# A minibinder against a MarR family regulator

An isoleucine stands out on one helix of this target, a greasy side chain among glutamine, histidine, serine and charged residues. The protein is a MarR family winged helix-turn-helix transcriptional regulator from Alphaproteobacteria.

Target sequence: MTNAPALMIRLSGLLFWFDESLQASLAKAGYRPVTRTQSMFLLCLAAGENRPSRLATMLGVSRQAVSHVIAELSRRGLITLAVDPEDARGRIVEYSDGADDLRQAAHIAVSELEKLLRRRIGADAFKSLREGLAHDWGEPVVIDVPPPAPAKTAKSVKARRKPKTG

Starting binder, a helical design of 87 residues: MSEELKKLIEKLENFAKKFGIELPKEYKDVKKVVEEIMEKMSKEEAEEFLKIAREVKELMAEEDVDEGYEQVVALVAFLEDALLRSR

Predicted complex (target, then binder):
Amino acid sequence: MTNAPALMIRLSGLLFWFDESLQASLAKAGYRPVTRTQSMFLLCLAAGENRPSRLATMLGVSRQAVSHVIAELSRRGLITLAVDPEDARGRIVEYSDGADDLRQAAHIAVSELEKLLRRRIGADAFKSLREGLAHDWGEPVVIDVPPPAPAKTAKSVKARRKPKTG
Amino acid sequence: MSEELKKLIEKLENFAKKFGIELPKEYKDVKKVVEEIMEKMSKEEAEEFLKIAREVKELMAEEDVDEGYEQVVALVAFLEDALLRSR
């Protein structure tokens, strides 16, 4: 086993560092906080995903959870729902004008965080990281792994229950 | 600021000027400029403009140029969003 954590663990830590820093910066400036789920939702939206079912899949949450996020962000005037131009039965998420100040502040904060990260890890490391992430890593794949061992039957594990005496 | 960055900025300015668009001078002007781009440029032209703007942003970051950086960051971000929604 390597002495360094897996890449996936490192990437998640960096994502959380960005989000925690961003939320603290926005809070200091007087913006109402958003939850981690709301922040990740807005990040997926910024990355180009605007369909609620797809957002639920990307975030790993239920459609009910996404509907709740949409309702909360809509109540704050940050997003709206529009008719999906490719499917009249569907809806897409859009930023509303009410999000302009928050978006501007977030873009500034994230850009300054990137400059800070570059200074902390070094210009060459930062450039390599960004260039590596800019490549197309394709769609998610399915890897064959060993199946779980056969489960012990509940009867064999719980077969023995002592009756209460009394 | 490097000569390469100066040339890229000039290239971006000249591209916009062909459509009667001035680049944003302040962060508050960025959304209006993006709207003008979407109104006056074809999708292909706006994507070409965006490519140049991204190069300016990246080089400004590499050289630690602070003046104008916020405007370019916002310009890239808002134009990316506008082009995604126009698809």
């Amino acid at each position: 086993m390597t002495n360094a954590p897996a890449l996936m663990i490192r990437l998640s830590g960096l994502l959380f560092w960005f989000d925690e820093s961003l939320q603290a910066s926005l809070a200091k400036a007087g913006y109402r906080p958003v939850t981690r789920t709301q922040s990740m939702f807005l990040l997926c939206l910024a990355a180009g995903e605007n369909r609620p079912s797809r957002l639920a899949t990307m975030l790993g949450v239920s459609r009910q959870a996404v509907s709740h996020v949409i309702a909360e962000l809509s109540r704050r005037g940050l997003i709206t729902l529009a008719v999906d131009p490719e499917d009249a039965r569907g809806r897409i998420v859009e930023y509303s004008d009410g999000a302009d100040d928050l978006r501007q502040a977030a873009h500034i904060a994230v850009s300054e965080l990137e400059k800070l990260l570059r200074r902390r890890i070094g210009a060459d490391a930062f450039k390599s990281l960004r260039e590596g992430l800019a490549h197309d890593w394709g769609e998610p794949v399915v890897i064959d792994v060993p199946p779980p061992a056969p489960a012990k039957t509940a009867k064999s594990v719980k077969a023995r229950r002592k009756p209460k005496t009394g | 600021m490097s000569e390469e960055l100066k040339k890229l900025i000039e290239k971006l300015e000249n591209f916009a000027k062909k459509f009667g668009i001035e680049l944003p001078k302040e962060y508050k002007d960025v959304k209006k400029v993006v709207e003008e781009i979407m109104e006056k440029m074809s999708k292909e032209e706006a994507e070409e403009f965006l490519k140049i703007a991204r190069e300016v942003k990246e080089l400004m970051a590499e050289e630690d140029v602070d003046e104008g950086y916020e405007q370019v960051v916002a310009l890239v971000a808002f134009l990316e969003d506008a082009l995604l929604r126009s698809r």

All structures and binding effects described here were computed, and none was observed in an experiment. Each candidate was made from the best design so far, called the reference, and compared with it. Edits always refer to the binder. The starting design had no reliably predicted position on the target.

## Binder helices 1, 2 and 4

The K31Q/L84V mutant was predicted to bind less avidly than the reference. It removed a positive charge from helix 2 and shortened a hydrophobic side chain on helix 4. Neither design docked convincingly, so no contacts could explain the difference, and the starting design remained the reference.

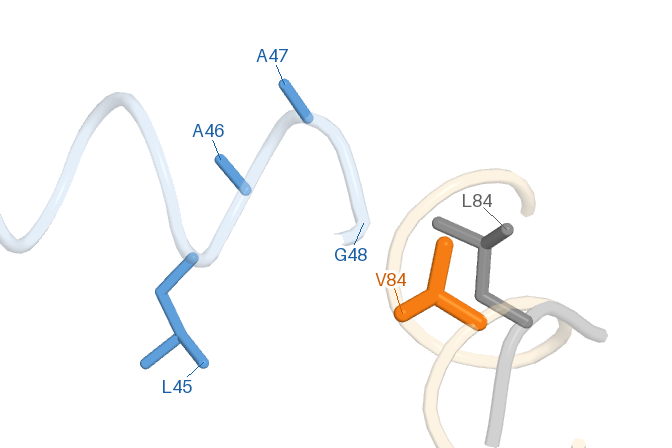
The L84V edit near target Leu45, Ala46, Ala47 and Gly48, with the old side chain in gray, the new one in orange and target residues in blue. Only one of the repeated predictions is pictured each time, with dashes for its possible hydrogen bonds; only those that persist from model to model count as bonds in the text.

After F19H/E70K, the predicted affinity was higher, and this candidate became the reference. A credible complex appeared, with binder Lys70 on helix 4 lying against target Ile108, the isoleucine on the target helix. Lysine carries its charge at the end of a hydrocarbon stem, which can cover a nonpolar neighbor. Binder His19 on helix 1 made no lasting contact, though an indirect contribution could not be excluded.

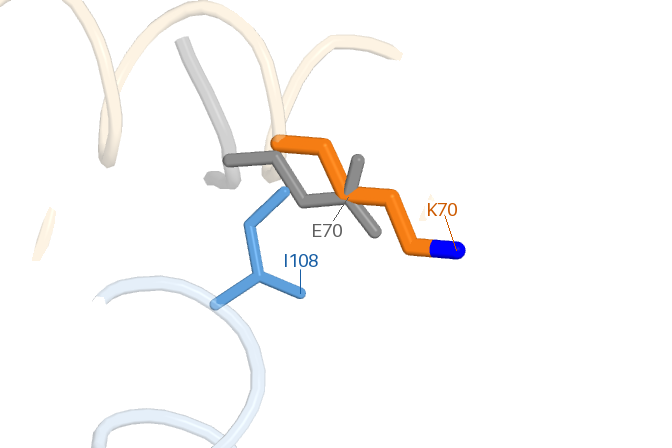
The E70K edit beside target Ile108.

The next candidate carried M60Q/E67K/A74V/L84I. The modelled outcome was an improvement, and all four edits were carried forward. Binder Ala74 had reached only target Gln104, whereas valine, with its branched hydrophobic side chain, also reached Ile108. Binder Ile84 grazed target Ala46 as well as Gly48, which the leucine had already brushed. Positions 60 and 67 made no stable contact before or after.

Elsewhere, binder Lys70 left Ile108 and binder Tyr69 left target Ser111 and Lys115. Better filling at position 74 was a plausible source of the gain, but this candidate did not isolate it.

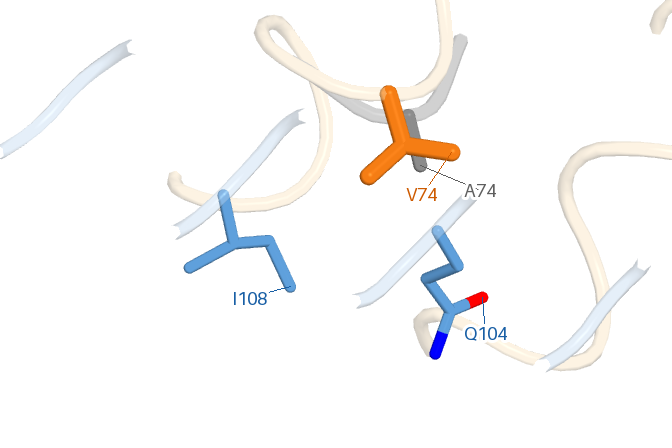
The A74V edit with target Gln104 and Ile108.

## Helix 4 and its neighbors

For R85E, the computed result against the reference was a loss. Binder Arg85, near the end of helix 4, had only brushed target Tyr95, and glutamate made no lasting contact. So light a touch explained little. The charge reversal may have mattered, since this end of the helix already carried acidic residues.

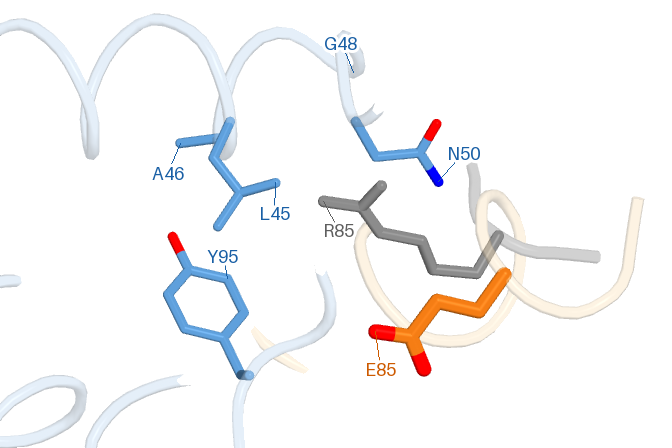
The R85E edit near target Leu45, Ala46, Gly48, Asn50 and Tyr95.

The K31N/E62A/V74W/F78H mutant was expected to bind far less avidly than the reference, and it no longer docked reliably. In the reference, binder Lys31 formed salt bridges with target Asp97 and Asp100, and binder Glu62 grazed target Arg118. On helix 4, Val74 met target Gln104 and Ile108, while Phe78 rested on target Arg103.

Asparagine could not supply the lysine's charge, tryptophan may have been too large for the valine's space, and histidine offered a smaller, more polar ring than phenylalanine. Any of these could have contributed.

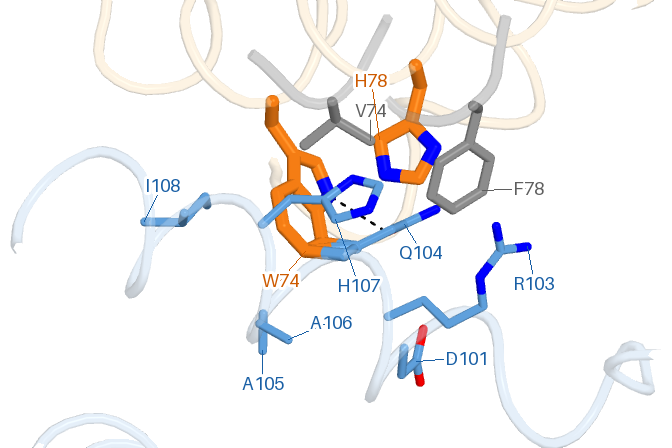
The V74W and F78H edits along target Asp101 and Arg103 through Ile108.

After K31R/F78N/D81R/R85H, the predicted affinity was much lower, again without a dependable complex. Binder Asp81 had formed a salt bridge with target Arg103, so D81R put a positive charge where it would face another. F78N also removed the ring lying on that arginine. K31R kept the charge opposite the target's aspartates, and R85H altered the marginal contact with target Tyr95. Losing both partners of Arg103 seemed the likeliest cause, although the edits were not tested separately.

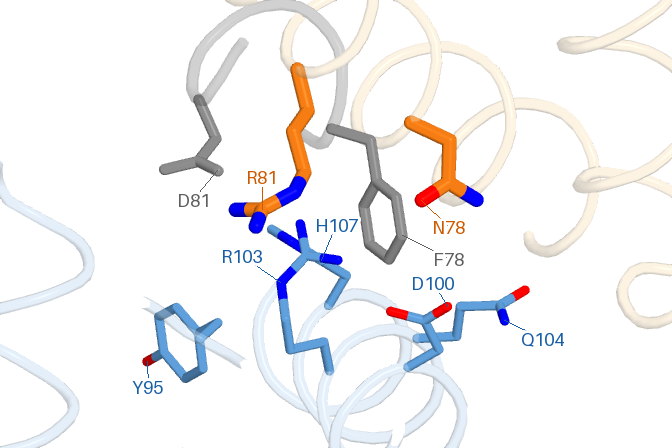
The D81R and F78N edits with target Tyr95, Asp100, Arg103, Gln104 and His107.

Another candidate carried K67E/V74A, restoring two starting residues. The modelled outcome was a decline. Binder Ala74 kept neither of the valine's contacts with target Gln104 and Ile108, and binder Tyr69 regaining target Lys115 did not compensate. Loop position 67 stayed off the target with either charge. This strengthened the case for Val74, while leaving room for a longer-range charge effect from position 67.

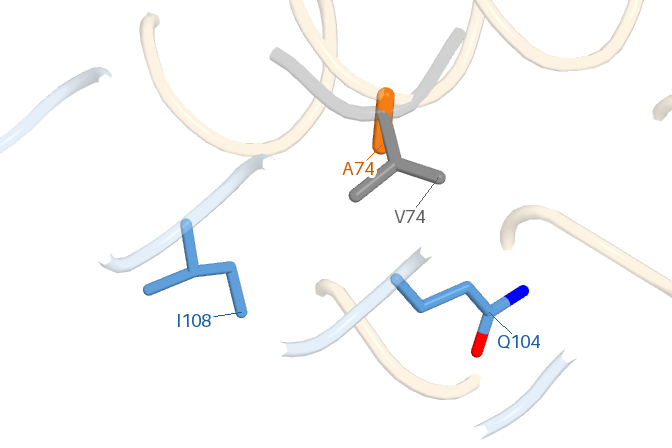
The V74A edit opposite target Gln104 and Ile108.

For Y27R/E58D/F78Y/R85G, the computed result was a loss. Binder Tyr27 on helix 2 had leaned on target Gln104 and Ile108. Arginine kept the Ile108 contact and made a backbone hydrogen bond with Gln104. Binder Asp58 preserved the glutamate's salt bridge to target Arg130, while Gly85 lost the light touch on target Tyr95.

Binder Tyr78 stayed on target Arg103, reached Gln104 and hydrogen-bonded to Asp100, but binder Lys31 no longer nestled against that aspartate. The new hydroxyl may have competed with the lysine, and glycine may have loosened the helix end. The contacts did not single out a cause.

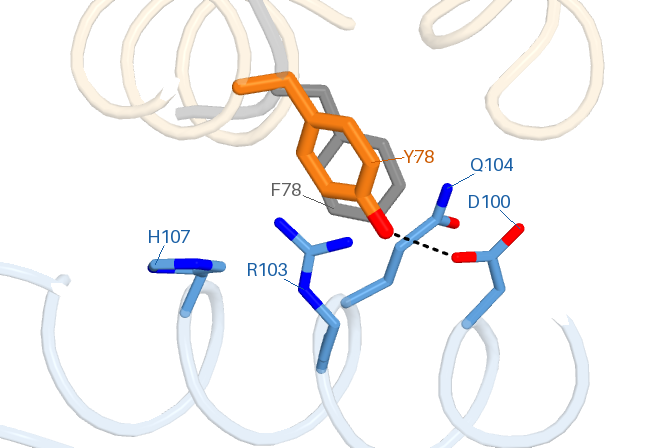
The F78Y edit with target Asp100, Arg103, Gln104 and His107.

## The surface around target His107 and Ser111

The V73D/R85M mutant was predicted to bind less avidly than the reference. Binder Val73 had covered target His107 and Ser111. Aspartate hydrogen-bonded to the serine but lost the histidine, while binder Met85 traded a faint contact with target Tyr95 for one with Leu45. A carboxylate is costly to pull out of water, and a hydrogen bond to serine may not have repaid that cost.

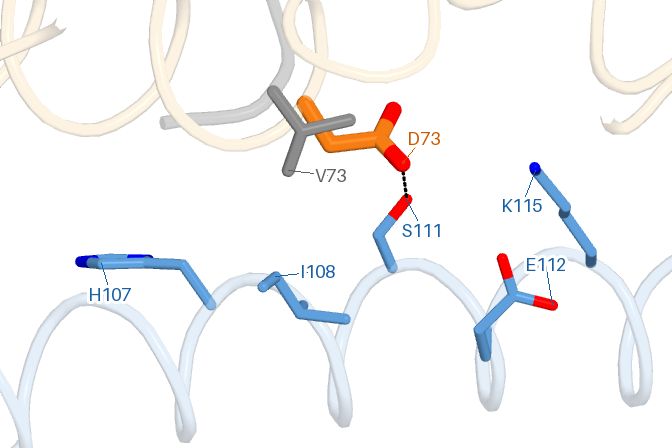
The V73D edit near target His107, Ile108, Ser111, Glu112 and Lys115.

After D64N/A77F/I84A/R85V, the expected affinity was far lower, and the binder could not be placed with confidence. Binder Ala77 had sat directly against target His107, where a phenyl ring probably had little room. D64N removed the charge that had paired with target Arg119. The other edits changed light contacts with target Ala46, Gly48 and Tyr95. Crowding and the lost charge were both reasonable explanations.

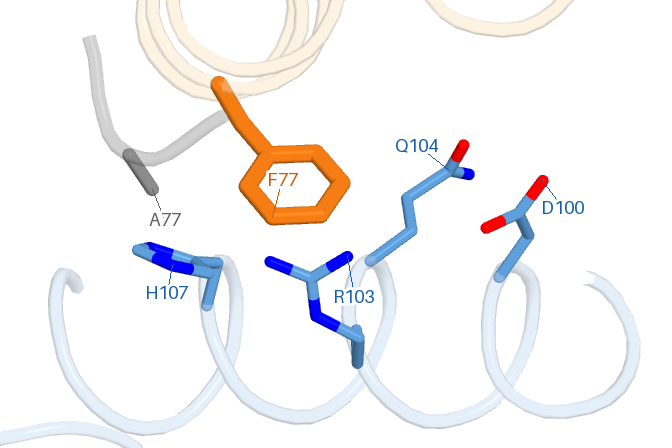
The A77F edit with target Asp100, Arg103, Gln104 and His107.

The following candidate carried Y27S/E62Q/V73T/I84V. The modelled outcome was essentially no change, so the reference stayed. Binder Thr73, shaped much like valine, kept target His107 and Ser111. Binder Ser27 only skimmed target Gln104 and Ile108, and binder Val84 retained just a touch on target Gly48.

Meanwhile, binder Gln62 settled against target Arg118 with a backbone hydrogen bond, and binder Tyr69 regained target Ser111. Binder Asp66 formed a salt bridge with target Lys115 but also approached the like charge of Glu112. Gains and losses may have cancelled, or the large ring at position 27 may have been contributing little.

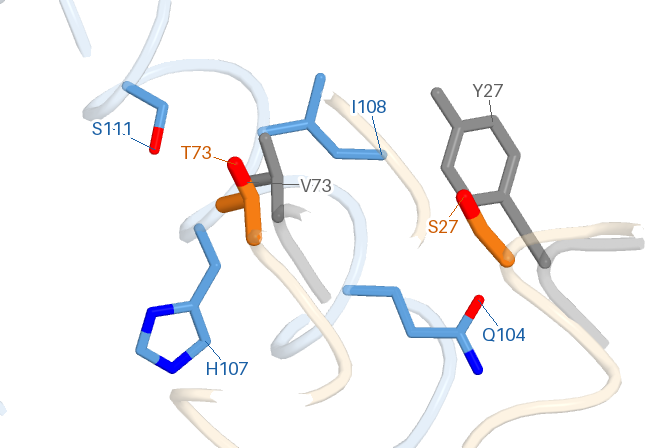
The V73T and Y27S edits with target Gln104, His107, Ile108 and Ser111.

For A77S, the computed result was a loss. Binder Ser77 still touched target His107 and added a hydrogen bond to it, while binder Asp64 gained a salt bridge with target Arg118. The contacts alone would have suggested the opposite result. Serine favors helices less than alanine does, and its hydroxyl must shed water on binding, so these costs may have outweighed the new bonds.

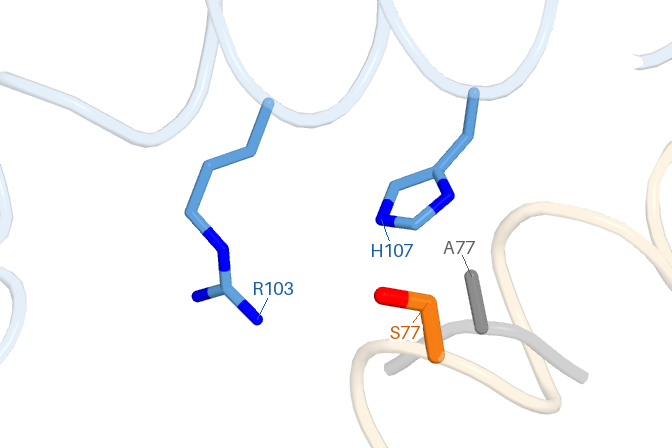
The A77S edit beside target Arg103 and His107.

## The binder loop and helices 2 and 3

The D64Y mutant was predicted to bind less avidly than the reference. Binder Asp64, in the loop before helix 4, had formed a salt bridge with target Arg119. Tyrosine hydrogen-bonded to that arginine and lay against target Lys115, but it carried no charge. With Lys115, Arg118 and Arg119 clustered here, the target appeared to prefer an acidic partner to extra aromatic surface.

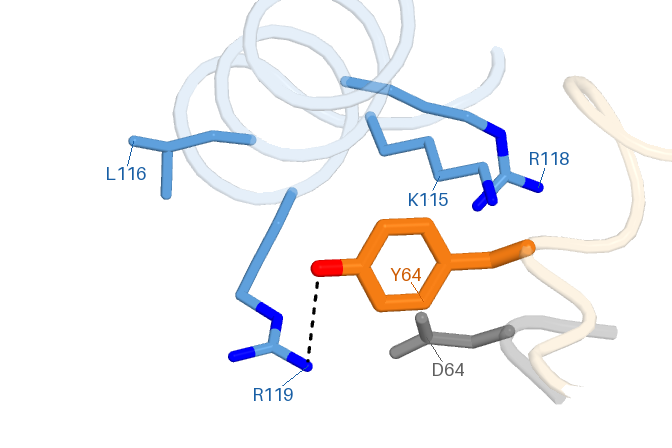
The D64Y edit near target Lys115, Leu116, Arg118 and Arg119.

After Y27L, the predicted affinity was much higher, and this candidate became the reference. Binder Leu27 gave up the tyrosine's contact with target Gln104 and kept Ile108. Further along, binder Tyr69 settled on target Ser111 and Lys115, and binder Asp64 switched its salt bridge from Arg119 to Lys115.

Leucine suits both a helix and an aliphatic partner, and replacing the bulky ring may have let the whole binder seat better. Smaller size alone seemed insufficient, since the candidate containing Ser27 had shown no net gain, although it carried other edits too.

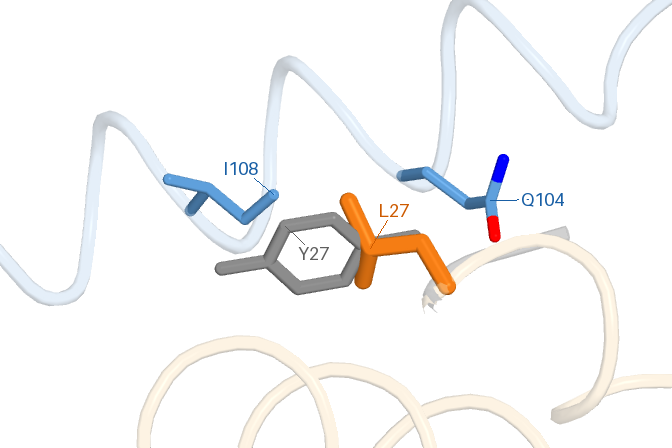
The Y27L edit with target Gln104 and Ile108.

Another candidate carried L27V/E58S/D64G/A77K. The modelled outcome was a steep decline, with no trustworthy docking. Valine shortened the side chain that reached target Ile108. E58S and D64G removed the acids paired with target Arg130 and Lys115, and A77K put a long, charged side chain in the close quarters beside target His107. With so much disturbed, no single edit could be blamed.

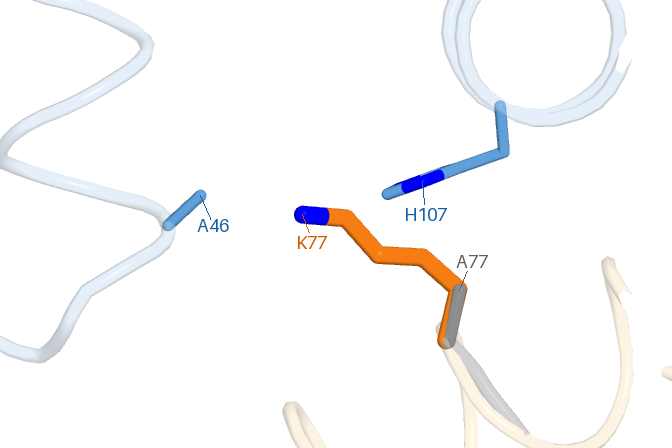
The A77K edit near target Ala46 and His107, with the variant laid onto the earlier design's pose.

For E58D/A61Q/Y69F/V74N, the computed result was a large loss. Binder Asp58 kept the salt bridge to target Arg130, and binder Phe69 kept the tyrosine's contacts with target Ser111 and Lys115. Binder Gln61 stayed on Lys115, as alanine had, and added hydrogen bonds to target Glu114, Arg130 and the Ser111 backbone. Backbone hydrogen bonds also appeared at binder positions 27, 62 and 65.

Binder Asn74, however, bonded to the target Gln104 backbone and lost Ile108. This echoed the earlier Ala74 candidate and suggested that polar bonds could not replace hydrophobic cover there, though crowding by Gln61 might also have contributed.

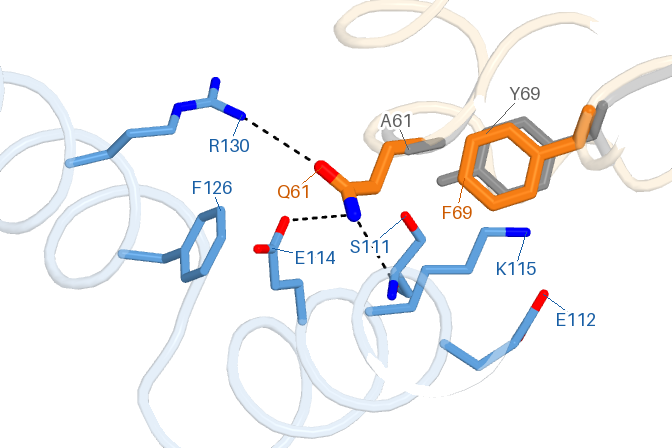
The A61Q and Y69F edits with target Ser111, Glu112, Glu114, Lys115, Phe126 and Arg130.

## The complete interface

The best design overall was the Y27L candidate, which carried F19H/Y27L/M60Q/E67K/E70K/A74V/L84I relative to the start. It was predicted to bind far better than the starting design, with a confidently modelled interface.

Final binder: MSEELKKLIEKLENFAKKHGIELPKELKDVKKVVEEIMEKMSKEEAEEFLKIAREVKELQAEEDVDKGYKQVVVLVAFLEDALIRSR

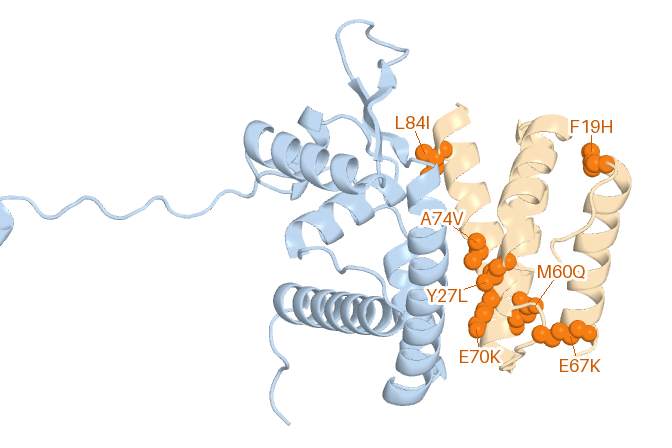
The whole final complex, with the target in pale blue, the binder in pale orange and side chains that differ from the start as orange spheres.

## What this target wants from a binder

The predictions favored aliphatic cover for target Ile108, supplied by binder Leu27, Val74 and the stem of Lys70. Beside target His107 they favored compact side chains: alanine at binder position 77 and valine at 73, where threonine appeared tolerable. The rings of binder Phe78 and Tyr69 lay over target Arg103 and Gln104, and Ser111 and Lys115, respectively. Binder Ala61, Glu62 and Ile84 added contacts with target Lys115, Arg118 and Gly48.

Around this center, the favored design matched charges. Binder Lys31 faced target Asp97 and Asp100, while binder Asp81, Asp64 and Glu58 paired with target Arg103, Lys115 and Arg130, respectively.

The predictions argued against Ser77, Tyr64 and Glu85 in the binder, each tested alone. Combined edits also cautioned against bulk at 74 or 77, alanine or asparagine at 74, aspartate at 73 and a positive charge at 81. Several candidates gained hydrogen bonds yet were predicted to bind less well, so close nonpolar fit and complementary charge were the better guides.